# A minibinder against a DUF3768 domain-containing protein

The target is a DUF3768 domain-containing protein from Hyphomicrobiales, possibly one domain of a longer chain.

Target sequence: MHNCFSWYYWKLAIMTLDPSEIKKTASIRALNDVLRTQGIGGQVIVVGGLAQMEDDGFRQKVVTAVRKQKIVTGDKDDPYSEHDFGQVVVDGQKFLWKIDYYDLDYKYASEAPENAKITQRVLSIMFASDY

Starting binder sequence: MSLRERVLEAIRRIARGEGEDDDDLAEEGRRRETVVIVYLSDDEVSIIIYKDDPDSEVLVFRKPRSELPSIDDFIAWLEDEGIPHIVLR

In silico complex, binder last:
Amino acid sequence: MHNCFSWYYWKLAIMTLDPSEIKKTASIRALNDVLRTQGIGGQVIVVGGLAQMEDDGFRQKVVTAVRKQKIVTGDKDDPYSEHDFGQVVVDGQKFLWKIDYYDLDYKYASEAPENAKITQRVLSIMFASDY
Amino acid sequence: MSLRERVLEAIRRIARGEGEDDDDLAEEGRRRETVVIVYLSDDEVSIIIYKDDPDSEVLVFRKPRSELPSIDDFIAWLEDEGIPHIVLR
């Protein structure tokens, strides 16, 4: 299928900016950052092997690392980043976190993630190997 | 100091902080706006001052709902001042 052409078209579509889409992305990014750093505006859960560990202190260490992560990926002015996915390393192990956007019933994806009134955010934190 | 004055001071502090944007780069692609997030829980209001800058701090003010009987007036004031904001319930 068109993997390399799809990547090329995807990159071109991102570079053609729509001012309303930039504002929506900025709103999504703000809501995501506040959930991750403050625990406000959604649910924060730990899943998989990390949730099942007996060592609560280590689990909290991982959650804290996600909370404190600065999301700078070489271009701090990327207007397209939603800050909805990331990686941390704690004690030499890799963990992933992601924010999913659901409708109010948690049944389907949100139709408008920038609209908090119709969106339930869930931040999930896990071993990278569980992703 | 009033809640409005605290919010304005916090916005100015975050705008001037060490995470301050470099103004000699792209003007439109480097907008780092402060957004006020008003979180309404059953017994508490949290006012979060957020700037889209990984080096900026996030400031949080918490007030009991009983001390802010006119939260609608506060939100209207944000609108009148043109302060970007999001209300969470």

The site centres on a target helix where nonpolar Ala30, Leu31 and Val34 lie among polar Arg29, Asp33 and Gln38. The binder lays its strands against this helix and the target's Ile40, with its own Tyr50 hydrogen bonded to target Asp33. From a binder loop, Asp52 and Asp55 form salt bridges with target Arg29 and Lys70, respectively.

All structures and outcomes here are computed predictions, and real binding may differ. Each variant mutates the binder and is compared with the parent sequence, the best design up to that point.

## 1. Positions 2, 4, 39 and 52

This variant changes serine 2 to threonine, arginine 4 to glutamate, tyrosine 39 to histidine and aspartate 52 to alanine. Ser2 and Arg4 make no lasting contact, Tyr39 rests on target Ile40, and Asp52 pairs with target Arg29 near the like-charged target Asp33.

For these mutations, predicted binding is lower. His39 and Ala52 still touch target Ile40 and Arg29, but the binder shifts and loses its salt bridges. New contacts with target Ala30 and Asp33 apparently fail to compensate.

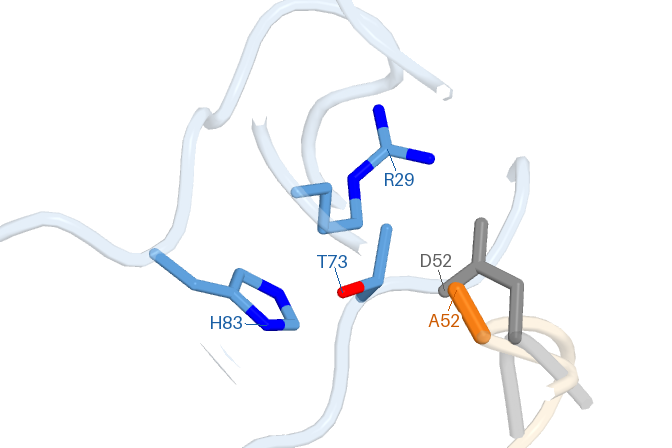
Aspartate 52 to alanine, old side chain gray and new orange, with target Arg29, Thr73 and His83 in blue. Here and below, any dashes link polar atoms that lie close in one sampled model; a bond that most other predictions lack is treated as absent in the text.

## 2. Positions 50 and 52

The mutations are tyrosine 50 to arginine and aspartate 52 to lysine. Tyr50, on strand 2, covers target Ala30, Asp33 and Val34, while Asp52 engages target Arg29.

Predicted affinity is sharply down, and no reliable bound arrangement emerges. Positive charges near target Arg29 and removal of the aromatic ring are both plausible causes.

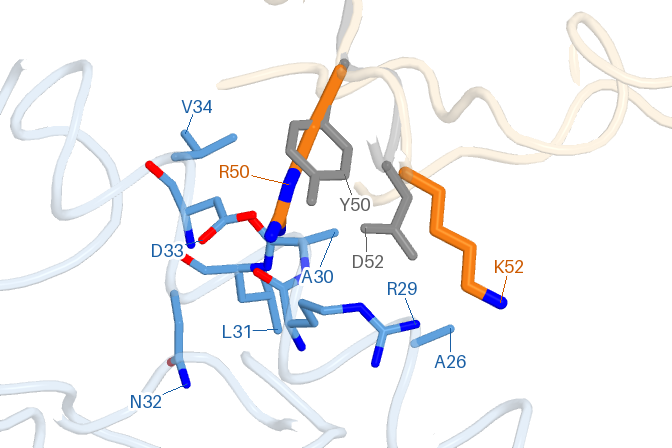
Tyrosine 50 to arginine and aspartate 52 to lysine, overlaid on the parent pose near target Arg29 and Asp33.

## 3. Position 39

Changing tyrosine 39 to phenylalanine removes the hydroxyl from the strand 1 ring that meets target Ile40.

The takeaway is that modelled binding holds steady, and the parent sequence stays. Phenylalanine makes the same contact, suggesting that the ring does the work.

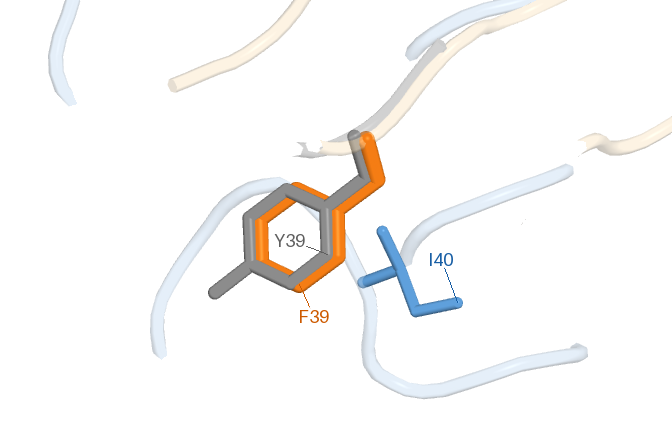
Tyrosine 39 to phenylalanine beside target Ile40.

## 4. Positions 30, 37, 50 and 58

This variant combines arginine 30 to lysine, isoleucine 37 to phenylalanine, tyrosine 50 to histidine and valine 58 to leucine. Arg30 has no regular partner. Ile37 and Tyr50 share target Val34, and Val58 meets target Gln38.

For this variant, computed affinity declines steeply. His50 keeps the hydrogen bond, but the binder moves, separating its Ile48 from target Ile40 and its Leu88 from target Leu31. Added bulk may keep the strands from seating evenly.

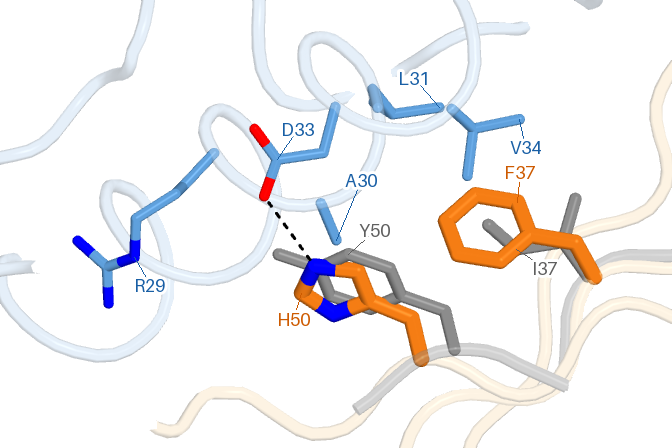
Tyrosine 50 to histidine and isoleucine 37 to phenylalanine, with target Ala30, Leu31, Asp33 and Val34.

## 5. Positions 30, 48, 58 and 88

Arginine 30 to asparagine accompanies isoleucine 48 to tyrosine, valine 58 to aspartate and leucine 88 to tryptophan. The latter three sit on strands, against target Ile40, Gln38 and Leu31, respectively.

This set is expected to weaken affinity greatly. The binder can no longer be placed with confidence, perhaps because large rings and a charge fit poorly where aliphatic groups sat.

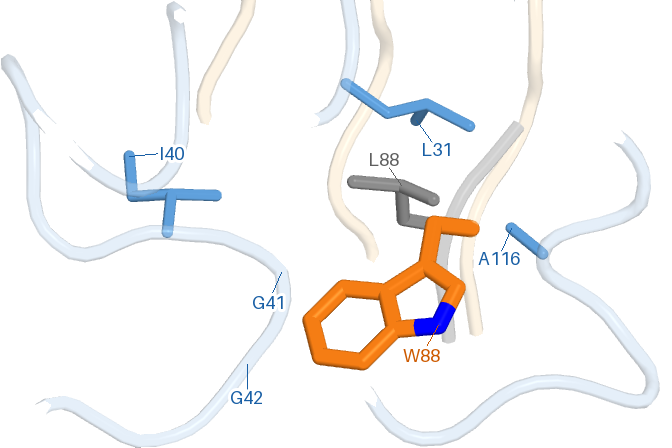
Leucine 88 to tryptophan, overlaid on the parent pose near target Leu31, Ile40 and Ala116.

## 6. Positions 30, 32, 37 and 52

The mutations are arginine 30 to glutamate, arginine 32 to asparagine, isoleucine 37 to leucine and aspartate 52 to tryptophan. Neither arginine has a stable partner, whereas Ile37 touches target Val34 and Asp52 pairs with target Arg29.

For this combination, predicted binding is much lower. Leu37 keeps its contact, but the pose changes and Trp52 lies against target Arg29, Asp75 and Lys76. Such charged surroundings probably suit a salt bridge better than an indole.

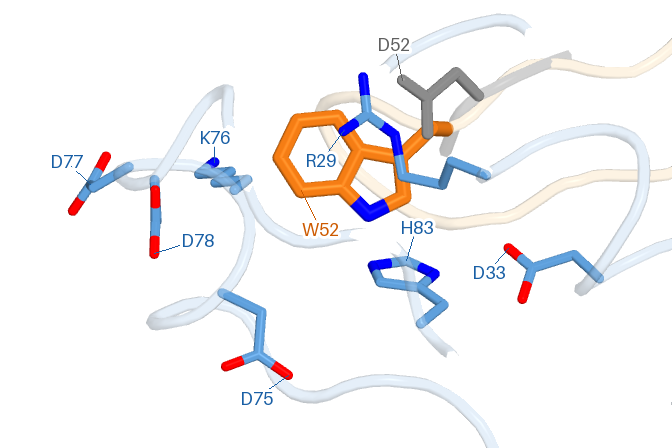
Aspartate 52 to tryptophan among target Arg29, Asp75 and Lys76.

## 7. Positions 29 and 35

Glycine 29 to leucine, in helix 2, is paired with valine 35 to isoleucine, in strand 1. Neither original residue consistently reaches the target.

Computed affinity is up, and this variant becomes the parent sequence. Ile35 only grazes target Ala26, Ser27 and Ala30, and Leu29 makes no lasting contact. A shift moves binder Asp52 away from target Asp33, but breaks the salt bridge to target Lys70 and lifts binder Tyr50 off target Val34. These contacts give no clear explanation, although reduced repulsion or a steadier helix could contribute.

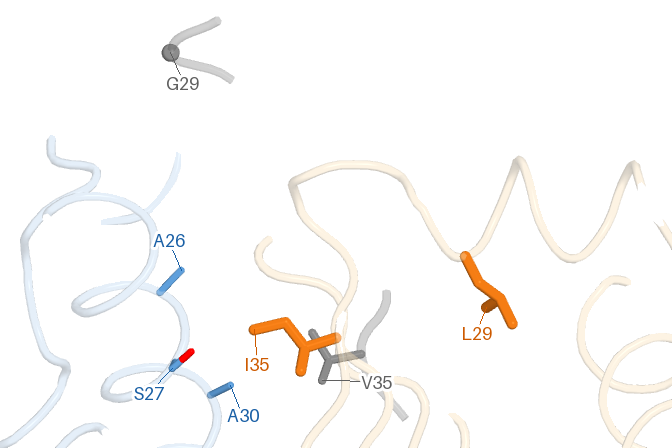
Valine 35 to isoleucine and glycine 29 to leucine, with target Ala26, Ser27 and Ala30.

## 8. Position 84

Proline 84 to histidine alters a loop residue just before strand 4 that has no regular target contact.

The upshot is that predicted binding improves, and the mutation is carried forward. His84 leans on target Lys23 and hydrogen bonds to target Ser27, which probably helps by extending the interface along the helix.

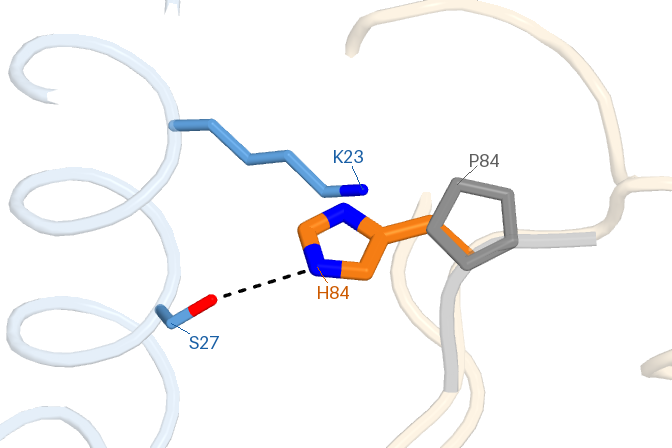
Proline 84 to histidine beside target Lys23 and Ser27.

## 9. Positions 49, 54, 56 and 85

This variant changes isoleucine 49 to valine, proline 54 to glutamate, serine 56 to proline and histidine 85 to threonine. Only Pro54, in a loop, has an established contact, with target Val72.

For this variant, modelled affinity improves, and all four mutations join the parent sequence. Pro56 settles against target Ile71, while Glu54 brushes target Thr73. Binder Ile35 and Val58 gain packing against target Ala30 and Gln38. Pro56 is a plausible contributor, but this variant cannot separate the effects.

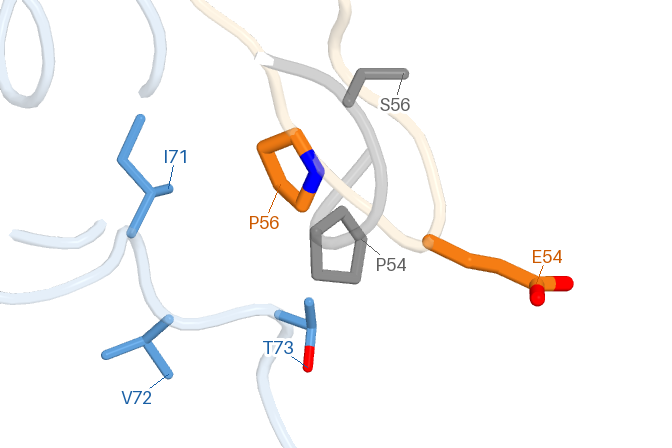
Proline 54 to glutamate and serine 56 to proline, with the old binder overlaid on the new pose near target Ile71, Val72 and Thr73.

## 10. Position 60

Valine 60 to glutamine puts a longer, polar side chain where strand 3 now meets target Gln38.

The mutation is predicted to weaken affinity. Gln60 only skims target Gln38 and Ile40, and binder Ile35 and Ile48 lose their hold on target Ala30 and Ile40. Valine's compact, branched shape may help seat the whole sheet.

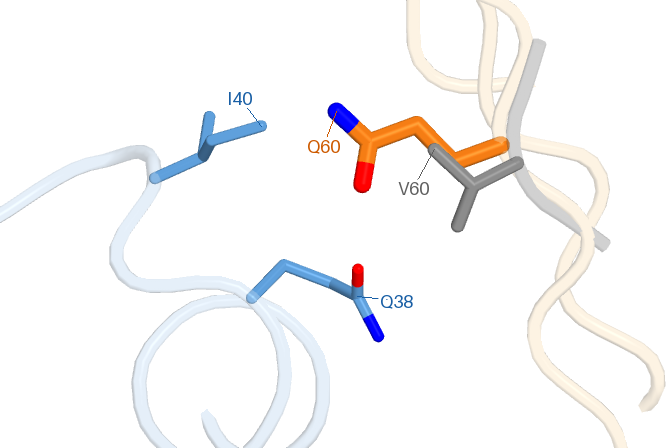
Valine 60 to glutamine near target Gln38 and Ile40.

## 11. Positions 35, 39, 56 and 86

The mutations are isoleucine 35 to tryptophan, tyrosine 39 to phenylalanine, proline 56 to leucine and isoleucine 86 to leucine. In order, the original residues touch the target at Ala26 and Ala30, at Ile40, at Ile71, and at Ser27 and Leu31.

For this set, computed binding is far lower. Trp35 spreads to target Lys23 and Ser27, which binder His84 loses, suggesting that the indole crowds it out. Leu56 trades target Ile71 for Asp33, and binder Ile37 leaves target Val34. Phe39, neutral earlier, is an unlikely cause.

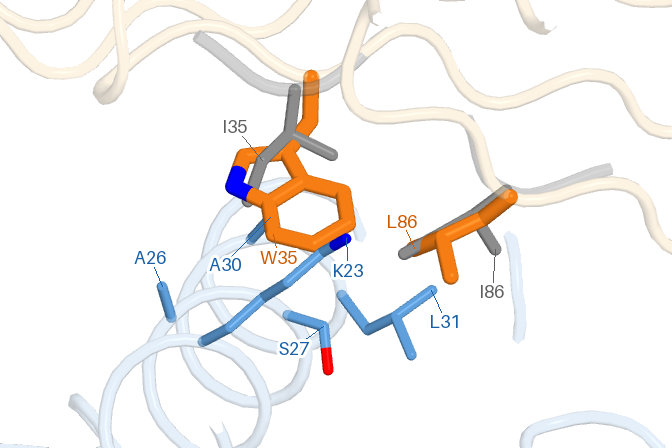
Isoleucine 35 to tryptophan and isoleucine 86 to leucine, with target Lys23, Ser27, Ala30 and Leu31.

## 12. Position 56

Proline 56 to serine restores the starting residue where the loop meets target Ile71.

Predicted affinity is down. Serine scarcely reaches target Ile71, and a new salt bridge between binder Arg32 and target Asp75 does not make up the difference. Proline probably supplies both nonpolar contact and loop rigidity.

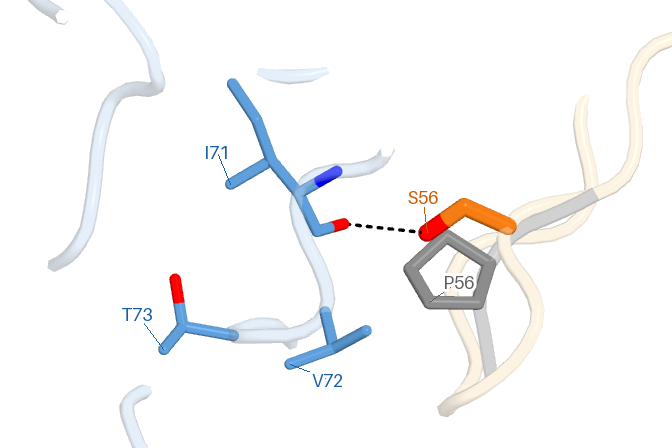
Proline 56 to serine beside target Ile71, Val72 and Thr73.

## 13. Positions 54 and 86

Glutamate 54 to proline comes with isoleucine 86 to aspartate. Glu54 lightly contacts target Thr73, while Ile86, on strand 4, covers target Ser27 and Leu31.

The result is that modelled binding deteriorates greatly. Binder Asp86 and Leu88 both lose target Leu31, and binder Ile37 loses target Ala30 and Val34. Pro54 keeps the light contact, so a charge beside the nonpolar patch is the likelier cause.

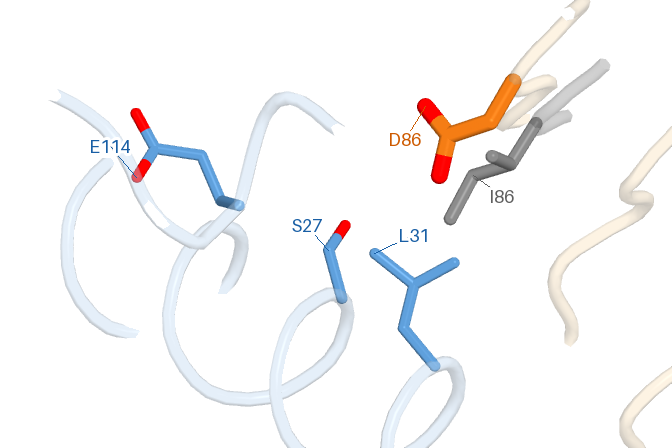
Isoleucine 86 to aspartate with target Ser27, Leu31 and Glu114.

## 14. Position 56

Proline 56 to tyrosine replaces the small ring against target Ile71 with an aromatic side chain.

For the tyrosine variant, predicted affinity declines. Tyr56 lies on target Asp33 instead, and binder Leu88 picks up target Ala116. As with serine, losing proline's fit against the target loop seems costly.

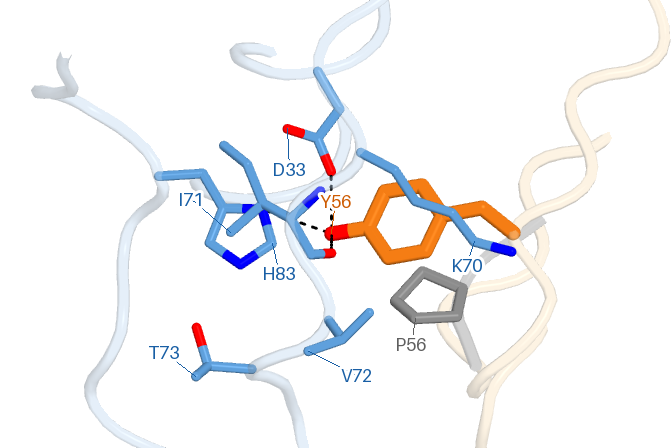
Proline 56 to tyrosine with target Asp33, Ile71 and His83.

## 15. Position 84

Histidine 84 to serine shortens the side chain that reaches target Lys23 and Ser27.

This change is expected to weaken affinity. Ser84 holds neither partner, and binder Ile86 also loses target Ser27. Serine can form hydrogen bonds but is probably too short here.

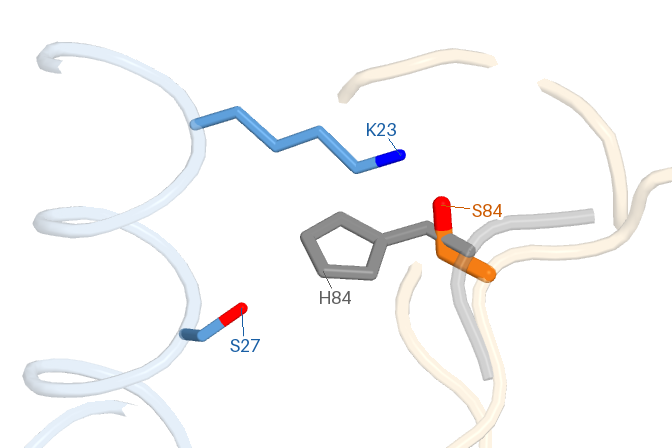
Histidine 84 to serine near target Lys23 and Ser27.

## 16. Position 60

Valine 60 to alanine trims the side chain resting on target Gln38.

For this mutation, computed binding is lower. Ala60 hardly reaches its partner, and binder Ile35 and Ile48 lose the same contacts as with glutamine. Since smaller and longer residues have similar effects, valine's shape or strand preference probably matters.

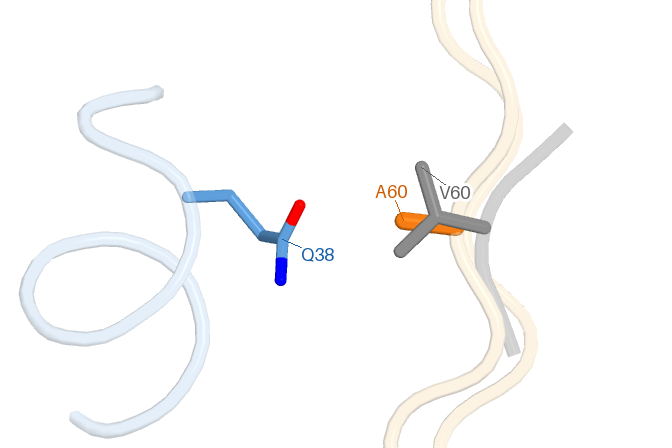
Valine 60 to alanine beside target Gln38.

## 17. Positions 32, 56, 84 and 85

This variant combines arginine 32 to lysine, proline 56 to serine, histidine 84 to aspartate and threonine 85 to histidine. Pro56 touches target Ile71 and His84 engages target Lys23 and Ser27, while the others lack regular partners.

Modelled affinity is down. Asp84 forms a salt bridge with target Lys23, but the hydrogen bond to target Ser27 disappears and packing by binder Ile35 and Ile86 diminishes. Ser56 is unfavorable by itself, so the aspartate's own effect remains uncertain.

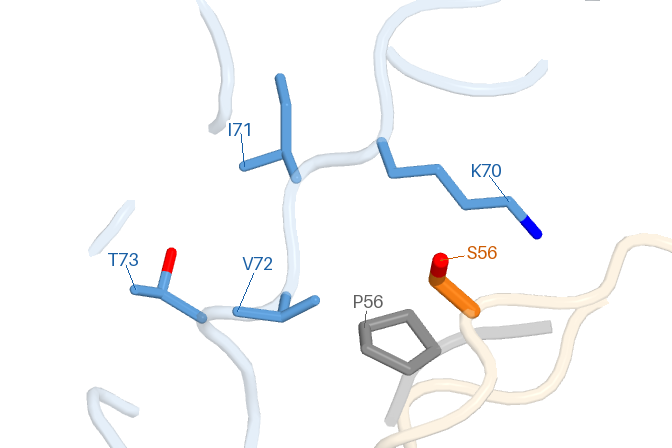
Proline 56 to serine with target Lys70, Ile71, Val72 and Thr73.

## 18. Positions 35, 48, 50 and 62

The mutations are isoleucine 35 to tyrosine, isoleucine 48 to leucine, tyrosine 50 to aspartate and arginine 62 to threonine. Ile35 covers target Ala26 and Ala30, Ile48 spans target Val34 and Ile40, Tyr50 bonds to target Asp33, and Arg62 grazes target Gln38 and Ile40.

The takeaway is that predicted binding deteriorates severely, leaving no dependable pose. Repulsion between binder Asp50 and target Asp33 is one possible reason, and crowding at position 35 is another.

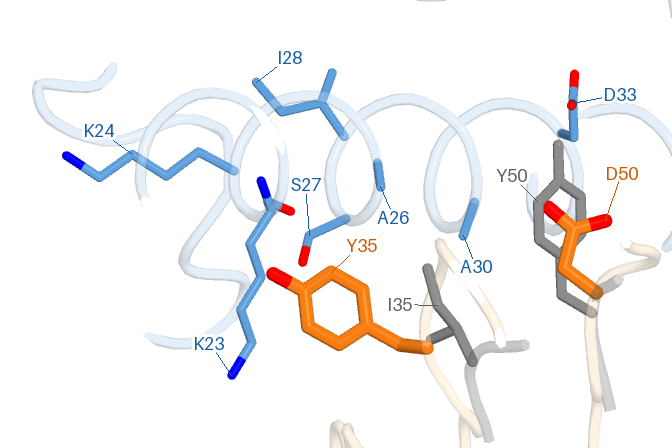
Isoleucine 35 to tyrosine and tyrosine 50 to aspartate, overlaid on the parent pose near target Ala26, Ala30 and Asp33.

## What the target wants from a binder

The best design is variant 9, which carries Leu29, Ile35, Val49, Glu54, Pro56, His84 and Thr85. It is predicted to bind far better than the starting design, through a confidently modelled interface.

Final binder sequence: MSLRERVLEAIRRIARGEGEDDDDLAEELRRRETIVIVYLSDDEVSIIVYKDDEDPEVLVFRKPRSELPSIDDFIAWLEDEGIHTIVLR

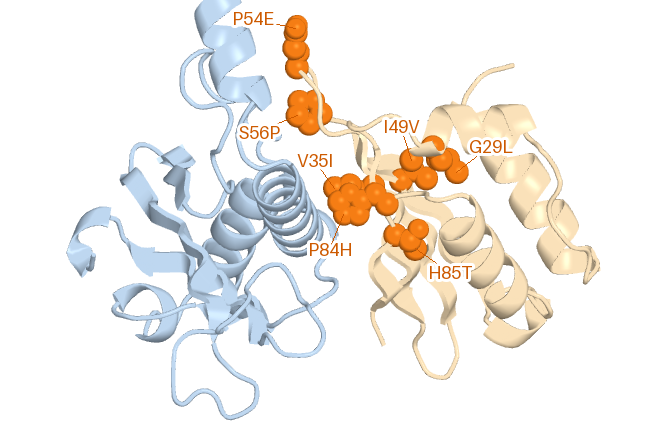
The final complex, with the target pale blue, the binder pale orange and side chains that differ from the start as orange spheres.

The predictions favor a sheet of medium-sized, branched, nonpolar side chains against the target helix. Binder Ile35, Ile37 and Ile48 cover the strip formed by target Ala26, Ala30, Val34 and Ile40. Binder Ile86 and Leu88 meet target Leu31, and binder Val58 and Val60 meet target Gln38. At binder position 39, either tyrosine or phenylalanine suits target Ile40.

Around this core, single mutations support histidine at binder position 84, reaching target Lys23 and Ser27, and proline at 56, against target Ile71. The predictions also favor keeping binder Tyr50 opposite target Asp33 and binder Asp52 opposite target Arg29, although neither is ever mutated alone.

They disfavor glutamine or alanine at binder position 60, serine or tyrosine at 56, and serine at 84. Combined mutations further suggest avoiding large aromatic residues at 35, 37, 48 and 88, acidic residues at 50, 58 and 86, and positive charge near target Arg29.